Designing a minibinder against adenosylcobinamide kinase

Adenosylcobinamide kinase is a bacterial enzyme of coenzyme B12 biosynthesis. The site addressed here consists largely of loops, bordered by strands and helices, and the binder is a three-helix protein of 65 residues.

Target sequence: MKLIIGGAYNGKLNYVKETLRVVDEDICYIQDTLDLSKSVLYGIHHFIYHNALNGISSLPFFEEHLDDLKTKVIVCDEISSGIVPLKKEERFYREEVGRILQFLSRESNSIIRIFCGIEVVLKDE

Starting binder sequence: SNYYLNKLKDLLIQIDEKVSKDPNLSEEDRQNFRREQKEAFEVYKKMTEEERKEQAKKLIKILNQ

Here is the predicted structure of the unmutated complex.
């Protein structure tokens, strides 16, 4: 499993398409649900956010589907933790992203952080 | 020659303008991006001009997303 993280406007999609040479047909561009038939899951934080607004934890989904996810490229925004009080749902969302990225980082053999087009290898097994 | 280092600086400014105008980003997200830009510019300084040229292509694609 390959995990790609970085904030918005940092070049994650560019890395998937040009460095990993993935075509659009193989990419799930996530807005609220996942398509596990795709080899690349782009924007899993959108799935997590959608569930969080409905009071649903997403961590069990990633745990239950780990075997399917092991062969995939998973792309997620890094979510900054704020000091300012947030709405309950947004706080839950940030906590969920943190837990899920921790889980996926343990299960990934490759982790890349992208910032301003720079590619930093965090894990390469 | 620092031609592509200066080009990278200009491209980062243009991306920062997009970040500043994106209504889906928090002020904390904007501040994090600016900190990442400062870190990135220090990395660009250590690159060769040929590496900077390839990096500039990546930043141009970010602007066009």
């Amino acid at each position: 499993m390959k995990l790609i993280i970085g904030g918005a406007y940092n070049g994650k999609l560019n890395y998937v398409k040009e460095t990993l040479r993935v075509v659009d047909e193989d990419i799930c561009y996530i807005q609220d649900t996942l398509d596990l038939s795709k080899s690349v899951l782009y924007g899993i934080h959108h799935f997590i956010y959608h569930n969080a607004l409905n009071g649903i934890s997403s961590l069990p989904f990633f745990e239950e589907h780990l075997d399917d996810l092991k062969t995939k490229v998973i792309v997620c925004d890094e979510i900054s933790s704020g000091i300012v009080p947030l709405k309950k749902e947004e706080r839950f969302y940030r906590e969920e992203v943190g837990r899920i990225l921790q889980f996926l980082s343990r299960e990934s053999n490759s982790i890349i952080r992208i910032f301003c087009g720079i590619e930093v290898v965090l894990k390469d097994e | 020659s620092n031609y592509y280092l200066n080009k990278l600086k200009d491209l980062l400014i243009q991306i920062d303008e997009k970040v500043s105008k994106d209504p889906n980003l928090s002020e904390e997200d904007r501040q994090n991006f600016r900190r990442e830009q400062k870190e990135a510019f220090e990395v660009y300084k250590k690159m060769t001009e040929e590496e900077r040229k390839e990096q500039a292509k990546k930043l141009i694609k970010i602007l066009n997303q």

One part of the target's site is the loop from Gly7 to Gly11, which includes the aromatic Tyr9. Another runs from Arg113 to Glu119, with charged ends flanking Phe115, Cys116, Gly117 and Ile118. Asp77, Glu78, Ser80 and Ser81 form a polar stretch, and helices contribute Asn14, Glu18 and Arg94.

All structures and outcomes here are computed predictions, and none is a laboratory measurement. Each round makes a mutation in the binder and compares the result with the baseline, the best design up to that point.

Round 1. Problem: What follows from changing Gln55 to Asn in the binder's third helix? Solution: The mutation is expected to help, and Asn55 enters the baseline. Glutamine hydrogen-bonds to the backbone of target Cys116 and Gly117. Asparagine, one carbon shorter, keeps the first bond and rests against Gly117, while binder Lys61 loses contact with target Asn14. A shorter side chain may fit more comfortably against this loop, even at the cost of a hydrogen bond.

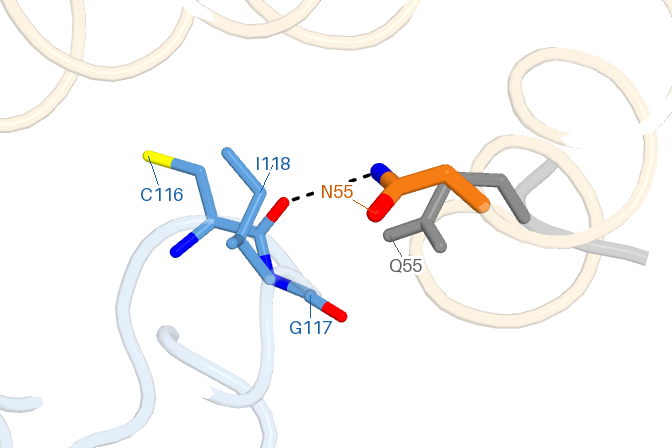
Gln55 to Asn, with the old side chain in gray, the new one in orange, and target Cys116, Gly117 and Ile118 in blue. In every panel, a dashed line is a polar contact in that particular model; a bond that most other predictions lack is treated as absent in the text.

Round 2. Problem: How does Lys18 to Arg, in the first helix, compare? Solution: It is expected to make little difference, so the baseline stands. Lysine lies against target Tyr9, whereas arginine only grazes it. Both are long and positively charged, and close packing from this position appears dispensable.

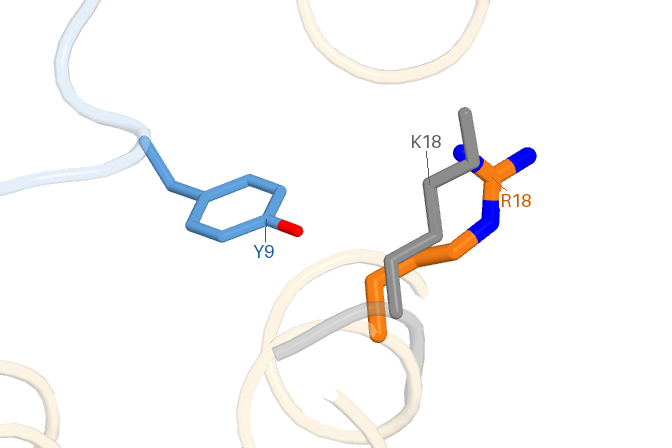
Lys18 to Arg beside target Tyr9.

Round 3. Problem: In the loop after the first helix, what is the effect of Asp22 to Tyr? Solution: This is expected to hurt, and Asp22 stays. Aspartate both touches and hydrogen-bonds to target Tyr9. Tyrosine contacts target Ala8 and Tyr9 without that bond, and the interface rearranges. Binder Ser26 and Asp29 gain hydrogen bonds to target Ser80, and Asp29 replaces binder Glu28 in a salt bridge with target Arg94. Meanwhile binder Leu25 leaves Tyr9, and binder Glu36 loses its bond to target Asn10. The bulky ring may disturb the fit more than the new contacts can offset.

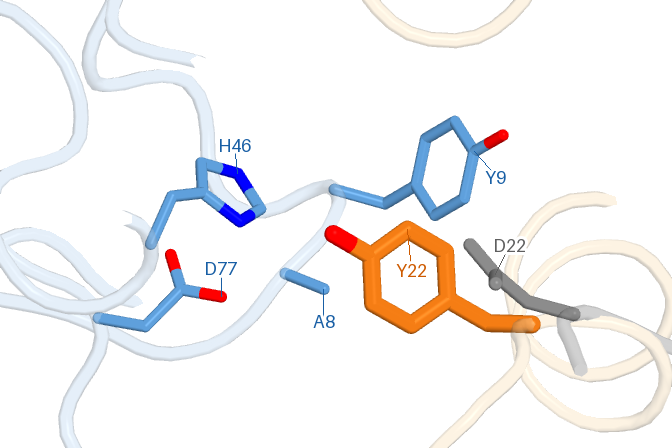
Asp22 to Tyr, with the old binder overlaid on the new pose, near target Ala8, Tyr9, His46 and Asp77.

Round 4. Problem: Back in the third helix, what does Asn55 to Thr do? Solution: No real change is expected, and Asn55 is retained. Threonine still sits against target Gly117 but makes no hydrogen bond to the backbone of target Cys116. Together with round 1, this suggests that compact size matters more here than hydrogen bonding.

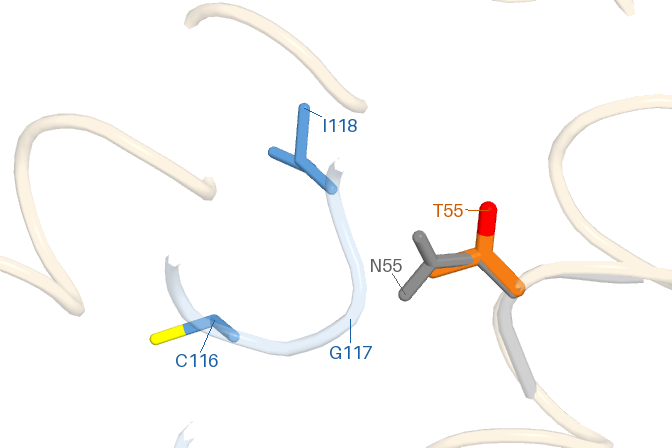
Asn55 to Thr alongside target Cys116, Gly117 and Ile118.

Round 5. Problem: How does the design fare with Val19 to Phe in the first helix? Solution: The mutation is expected to be neutral and is not kept. Either side chain contacts target Tyr9, but with phenylalanine present, binder Lys18 no longer does. The larger ring may simply trade one contact for another.

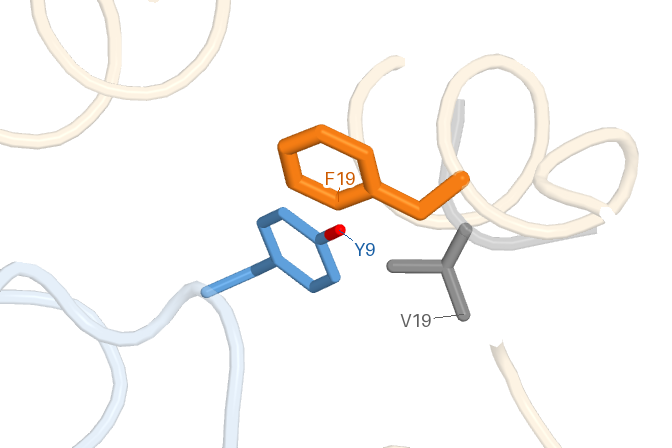
Val19 to Phe next to target Tyr9.

Round 6. Problem: What comes of Ile62 to Val, late in the third helix? Solution: It is expected neither to help nor to hurt, leaving the baseline as it is. Isoleucine spans target Tyr9, Asn10 and Gly11, while the smaller valine reaches only Tyr9. That remaining hydrophobic contact may be enough.

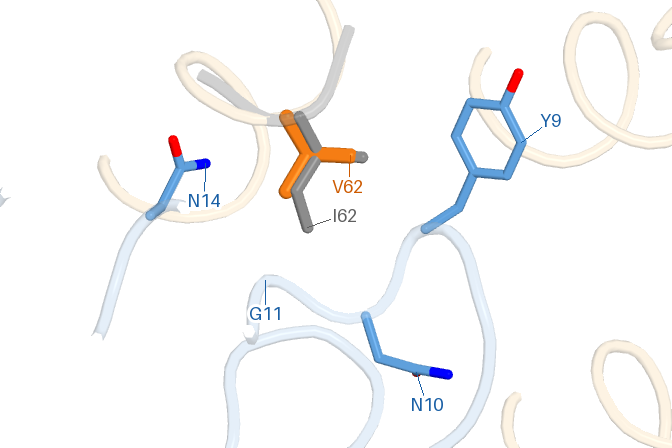
Ile62 to Val with target Tyr9, Asn10, Gly11 and Asn14.

Round 7. Problem: In the second helix, how does Arg35 to Met turn out? Solution: Little effect is expected, so Arg35 remains. Arginine hydrogen-bonds to target Ser80, whereas uncharged methionine only brushes Ser80 and Gly82. Binder Gln31 gains contact with target Ile83, so the lost bond may be either unimportant or compensated.

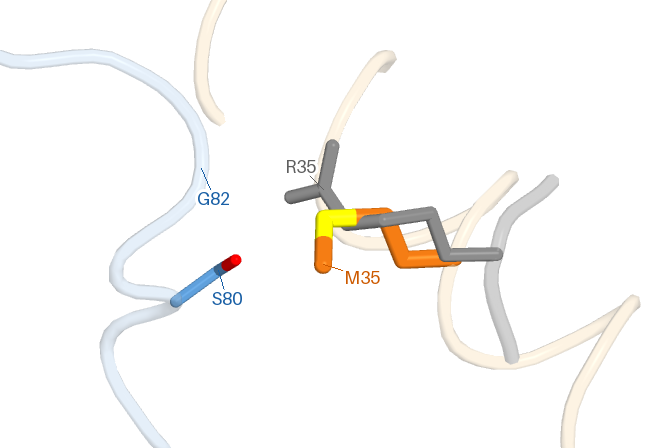
Arg35 to Met near target Ser80 and Gly82.

Round 8. Problem: What about Asn32 to Leu in the same helix? Solution: The expected result is a tie, and the baseline holds. Asparagine makes faint contact with target Glu78, and leucine is similarly tentative with target Gly7, Glu78 and Ser80. This polar patch probably offers little surface to bury a hydrophobic side chain.

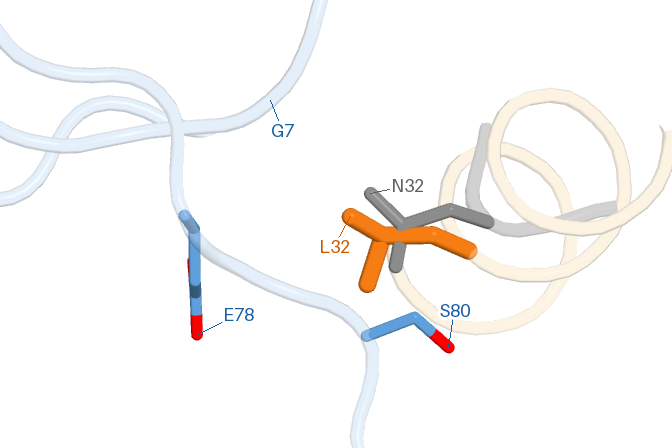
Asn32 to Leu beside target Gly7, Glu78 and Ser80.

Round 9. Problem: Between the second and third helices, what does Met47 to Leu bring? Solution: It is expected to leave matters much as they are, and is set aside. Methionine only skims target Ile118, and leucine has no consistent contact with the target. This loop position seems to have little to lose.

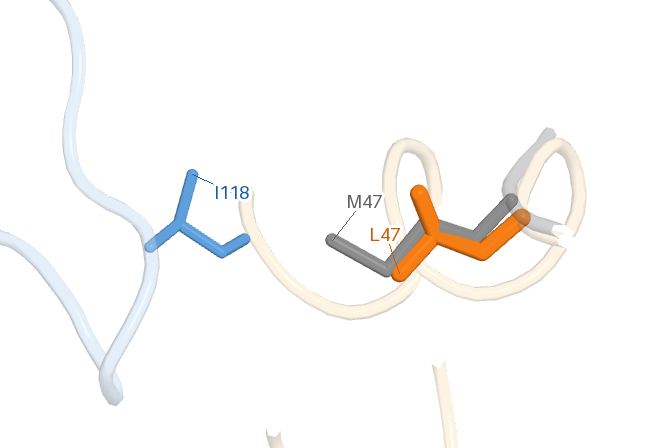
Met47 to Leu with target Ile118.

Round 10. Problem: What is the outcome of Glu39 to Val in the second helix? Solution: Neither gain nor loss is expected, so Glu39 stays. Glutamate forms a salt bridge with target Arg113 and leans on target Phe115. Valine keeps only the ring contact, and binder Glu36 loses its own contact with that ring. The bridge may be expendable because Glu36 also pairs with Arg113.

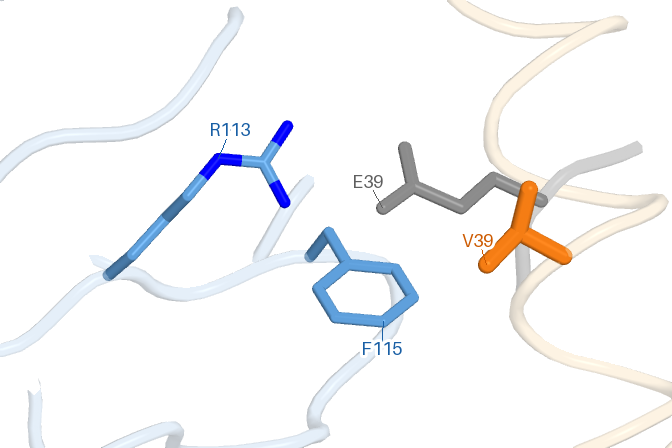
Glu39 to Val alongside target Arg113 and Phe115.

Round 11. Problem: How does Leu25 to Asp, in the loop after the first helix, compare? Solution: The mutation is expected to hurt and is dropped. Leucine presses against target Tyr9, whereas aspartate hydrogen-bonds to it. Binder Lys18 and Asp22 also stop packing against that ring. A new polar bond apparently cannot make up for the lost cover around the tyrosine.

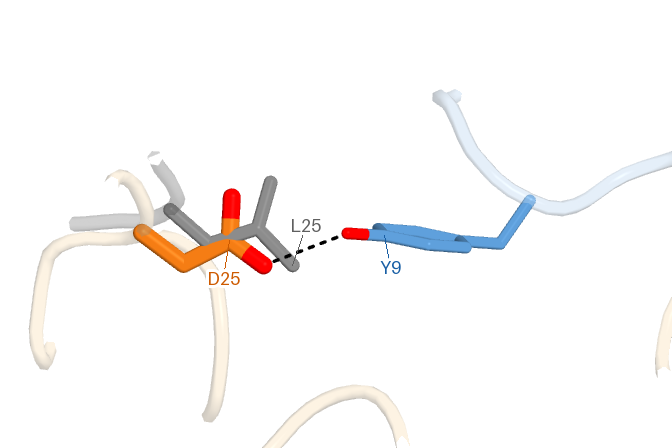
Leu25 to Asp at target Tyr9, with the old binder superimposed on the new pose.

Round 12. Problem: At the binder's C-terminus, what follows from Gln65 to His? Solution: A neutral result is expected, and Gln65 is kept. Glutamine lightly touches target Asn14, and histidine just as lightly touches target Leu13. The chain end probably contributes little with either residue.

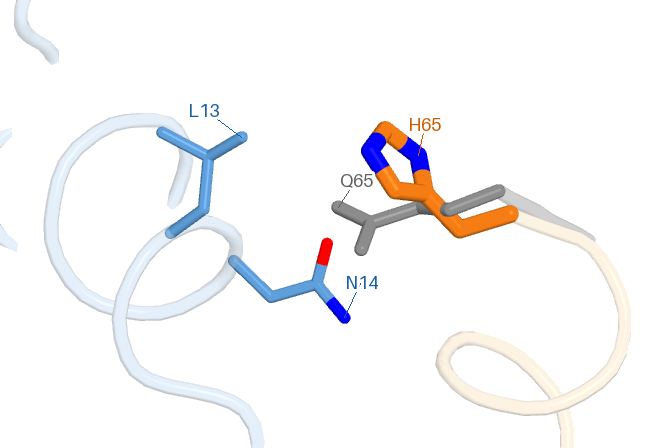
Gln65 to His near target Leu13 and Asn14.

Round 13. Problem: What does Phe33 to Leu do in the second helix? Solution: It is expected to make no appreciable difference, and the baseline is unchanged. Phenylalanine grazes target Ala8, Tyr9, Asn10 and Cys116, while leucine grazes only Ala8 and Asn10. Binder Gln37 now settles against Cys116, perhaps using space that the ring vacates.

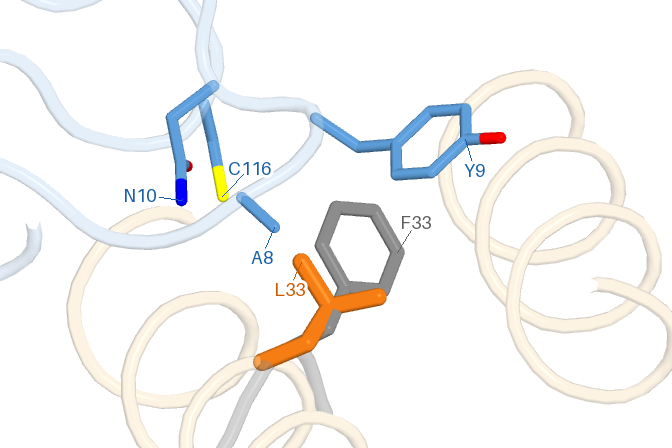
Phe33 to Leu with target Ala8, Tyr9, Asn10 and Cys116.

Round 14. Problem: Near the end of the second helix, how does Tyr44 to Ile fare? Solution: The design is expected to do about as well as before, so Tyr44 remains. Tyrosine hydrogen-bonds to the backbone of target Cys116 and lies against target Ile118. Isoleucine has no hydroxyl for that bond and scarcely reaches Ile118, and binder Asn55 loses contact with target Gly117. Binder Met47 moves against Ile118, which may offset these losses.

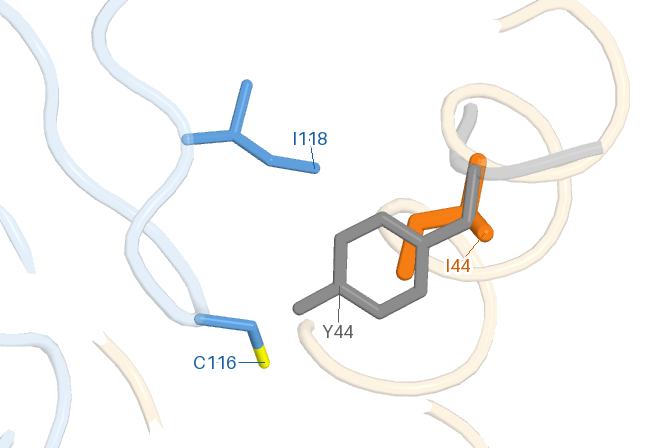
Tyr44 to Ile beside target Cys116 and Ile118.

Round 15. Problem: What is the effect of Phe33 to Ile in the second helix? Solution: This is expected to be neutral and is not carried forward. The ring's light contacts with target Ala8, Tyr9, Asn10 and Cys116 give way to firmer packing on Ala8 alone. Binder Gln37 again meets Cys116. Taken with the leucine variant, this suggests that position 33 need not be aromatic.

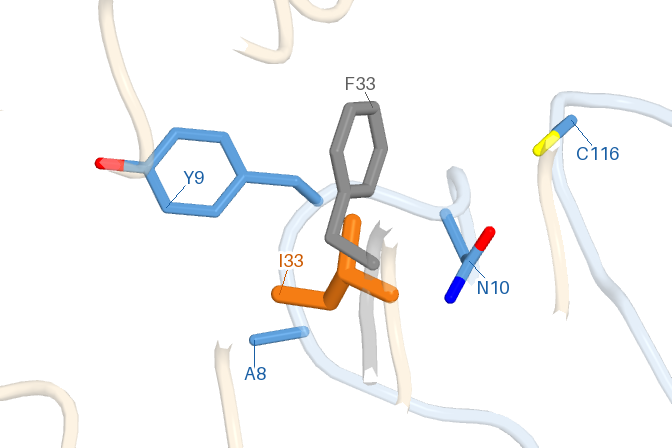
Phe33 to Ile near target Ala8, Tyr9, Asn10 and Cys116.

Round 16. Problem: In the first helix, what comes of Leu12 to Tyr? Solution: It is expected to hurt, so the baseline keeps Leu12. Both residues contact target Cys116, and binder Met47 even gains contact with target Ile118, so the contacts do not explain the result. One possibility is that the larger, more polar tyrosine fits poorly among the binder's helices.

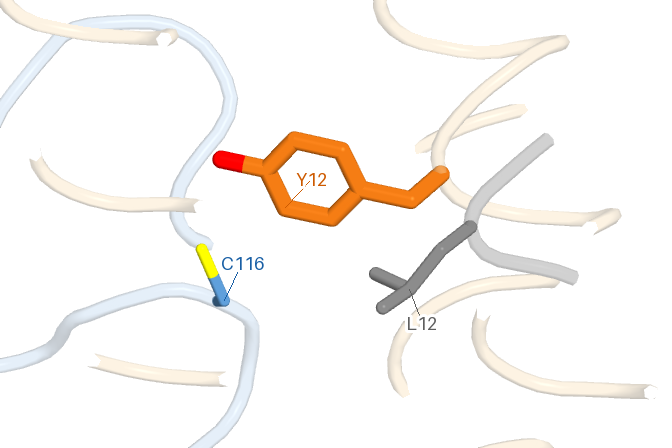
Leu12 to Tyr next to target Cys116.

Round 17. Problem: How does Gln37 to Ala, in the second helix, turn out? Solution: Alanine is expected to help, and it joins Asn55 in the baseline. Neither residue does more than brush target Cys116, but binder Phe33 now packs against that cysteine. Removing the long polar side chain may let the ring settle, and alanine's preference for helices may also contribute.

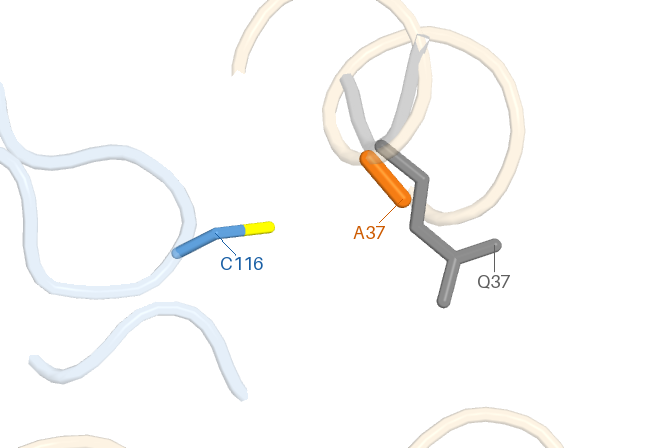
Gln37 to Ala beside target Cys116.

Round 18. Problem: What does Glu36 to Asp do in the same helix? Solution: This mutation is expected to help, and Asp36 is adopted. Both acids hydrogen-bond to target Asn10, form a salt bridge with target Arg113, touch target Phe115 and lie near the like charge of target Glu78. The unchanged contacts leave the gain unexplained, though a shorter side chain may hold them with less loss of flexibility.

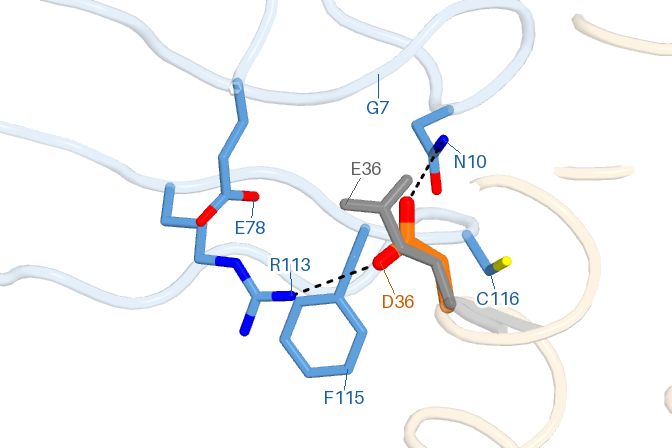
Glu36 to Asp among target Gly7, Asn10, Glu78, Arg113, Phe115 and Cys116.

The best design of the series combines Gln55 to Asn, Gln37 to Ala and Glu36 to Asp. It ranks far above the starting binder, and its interface is predicted with confidence.

Final binder sequence: SNYYLNKLKDLLIQIDEKVSKDPNLSEEDRQNFRRDAKEAFEVYKKMTEEERKENAKKLIKILNQ

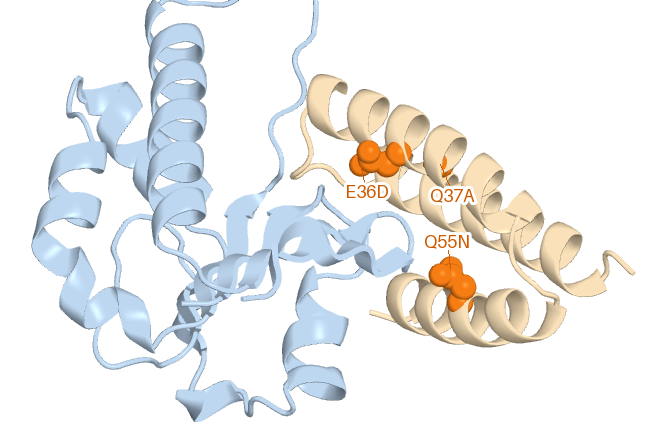
The whole final complex, with the target in pale blue, the binder in pale orange and the side chains that differ from the start as orange spheres.

The predictions favor a binder that encloses target Tyr9 and fits closely around the target's Phe115 to Ile118 segment. Binder Ile15, Lys18, Val19, Asp22, Leu25, Phe33 and Ile62 surround the tyrosine, with a small hydrogen-bonding residue preferred at 22 and a hydrophobic one at 25. Binder Leu12, Phe33, Ala40, Val43 and Leu59 give the second segment a nonpolar surface, while Tyr44 and Asn55 bond to its backbone. Compact side chains are favored nearby: aspartate at 36, linking target Asn10 and Arg113, alanine at 37, and asparagine or threonine at 55.

Binder Glu28, Glu39, Lys58 and Lys61 add salt bridges to target Arg94, Arg113, Glu119 and Glu18, respectively, although the Glu39 bridge appears optional and the other three positions are not varied. The substitutions tried at binder positions 18, 19, 32, 33, 35, 44, 47, 62 and 65 are each tolerated without benefit. What the predictions disfavor is a bulky tyrosine at 12 or 22, or an aspartate in place of the leucine at 25.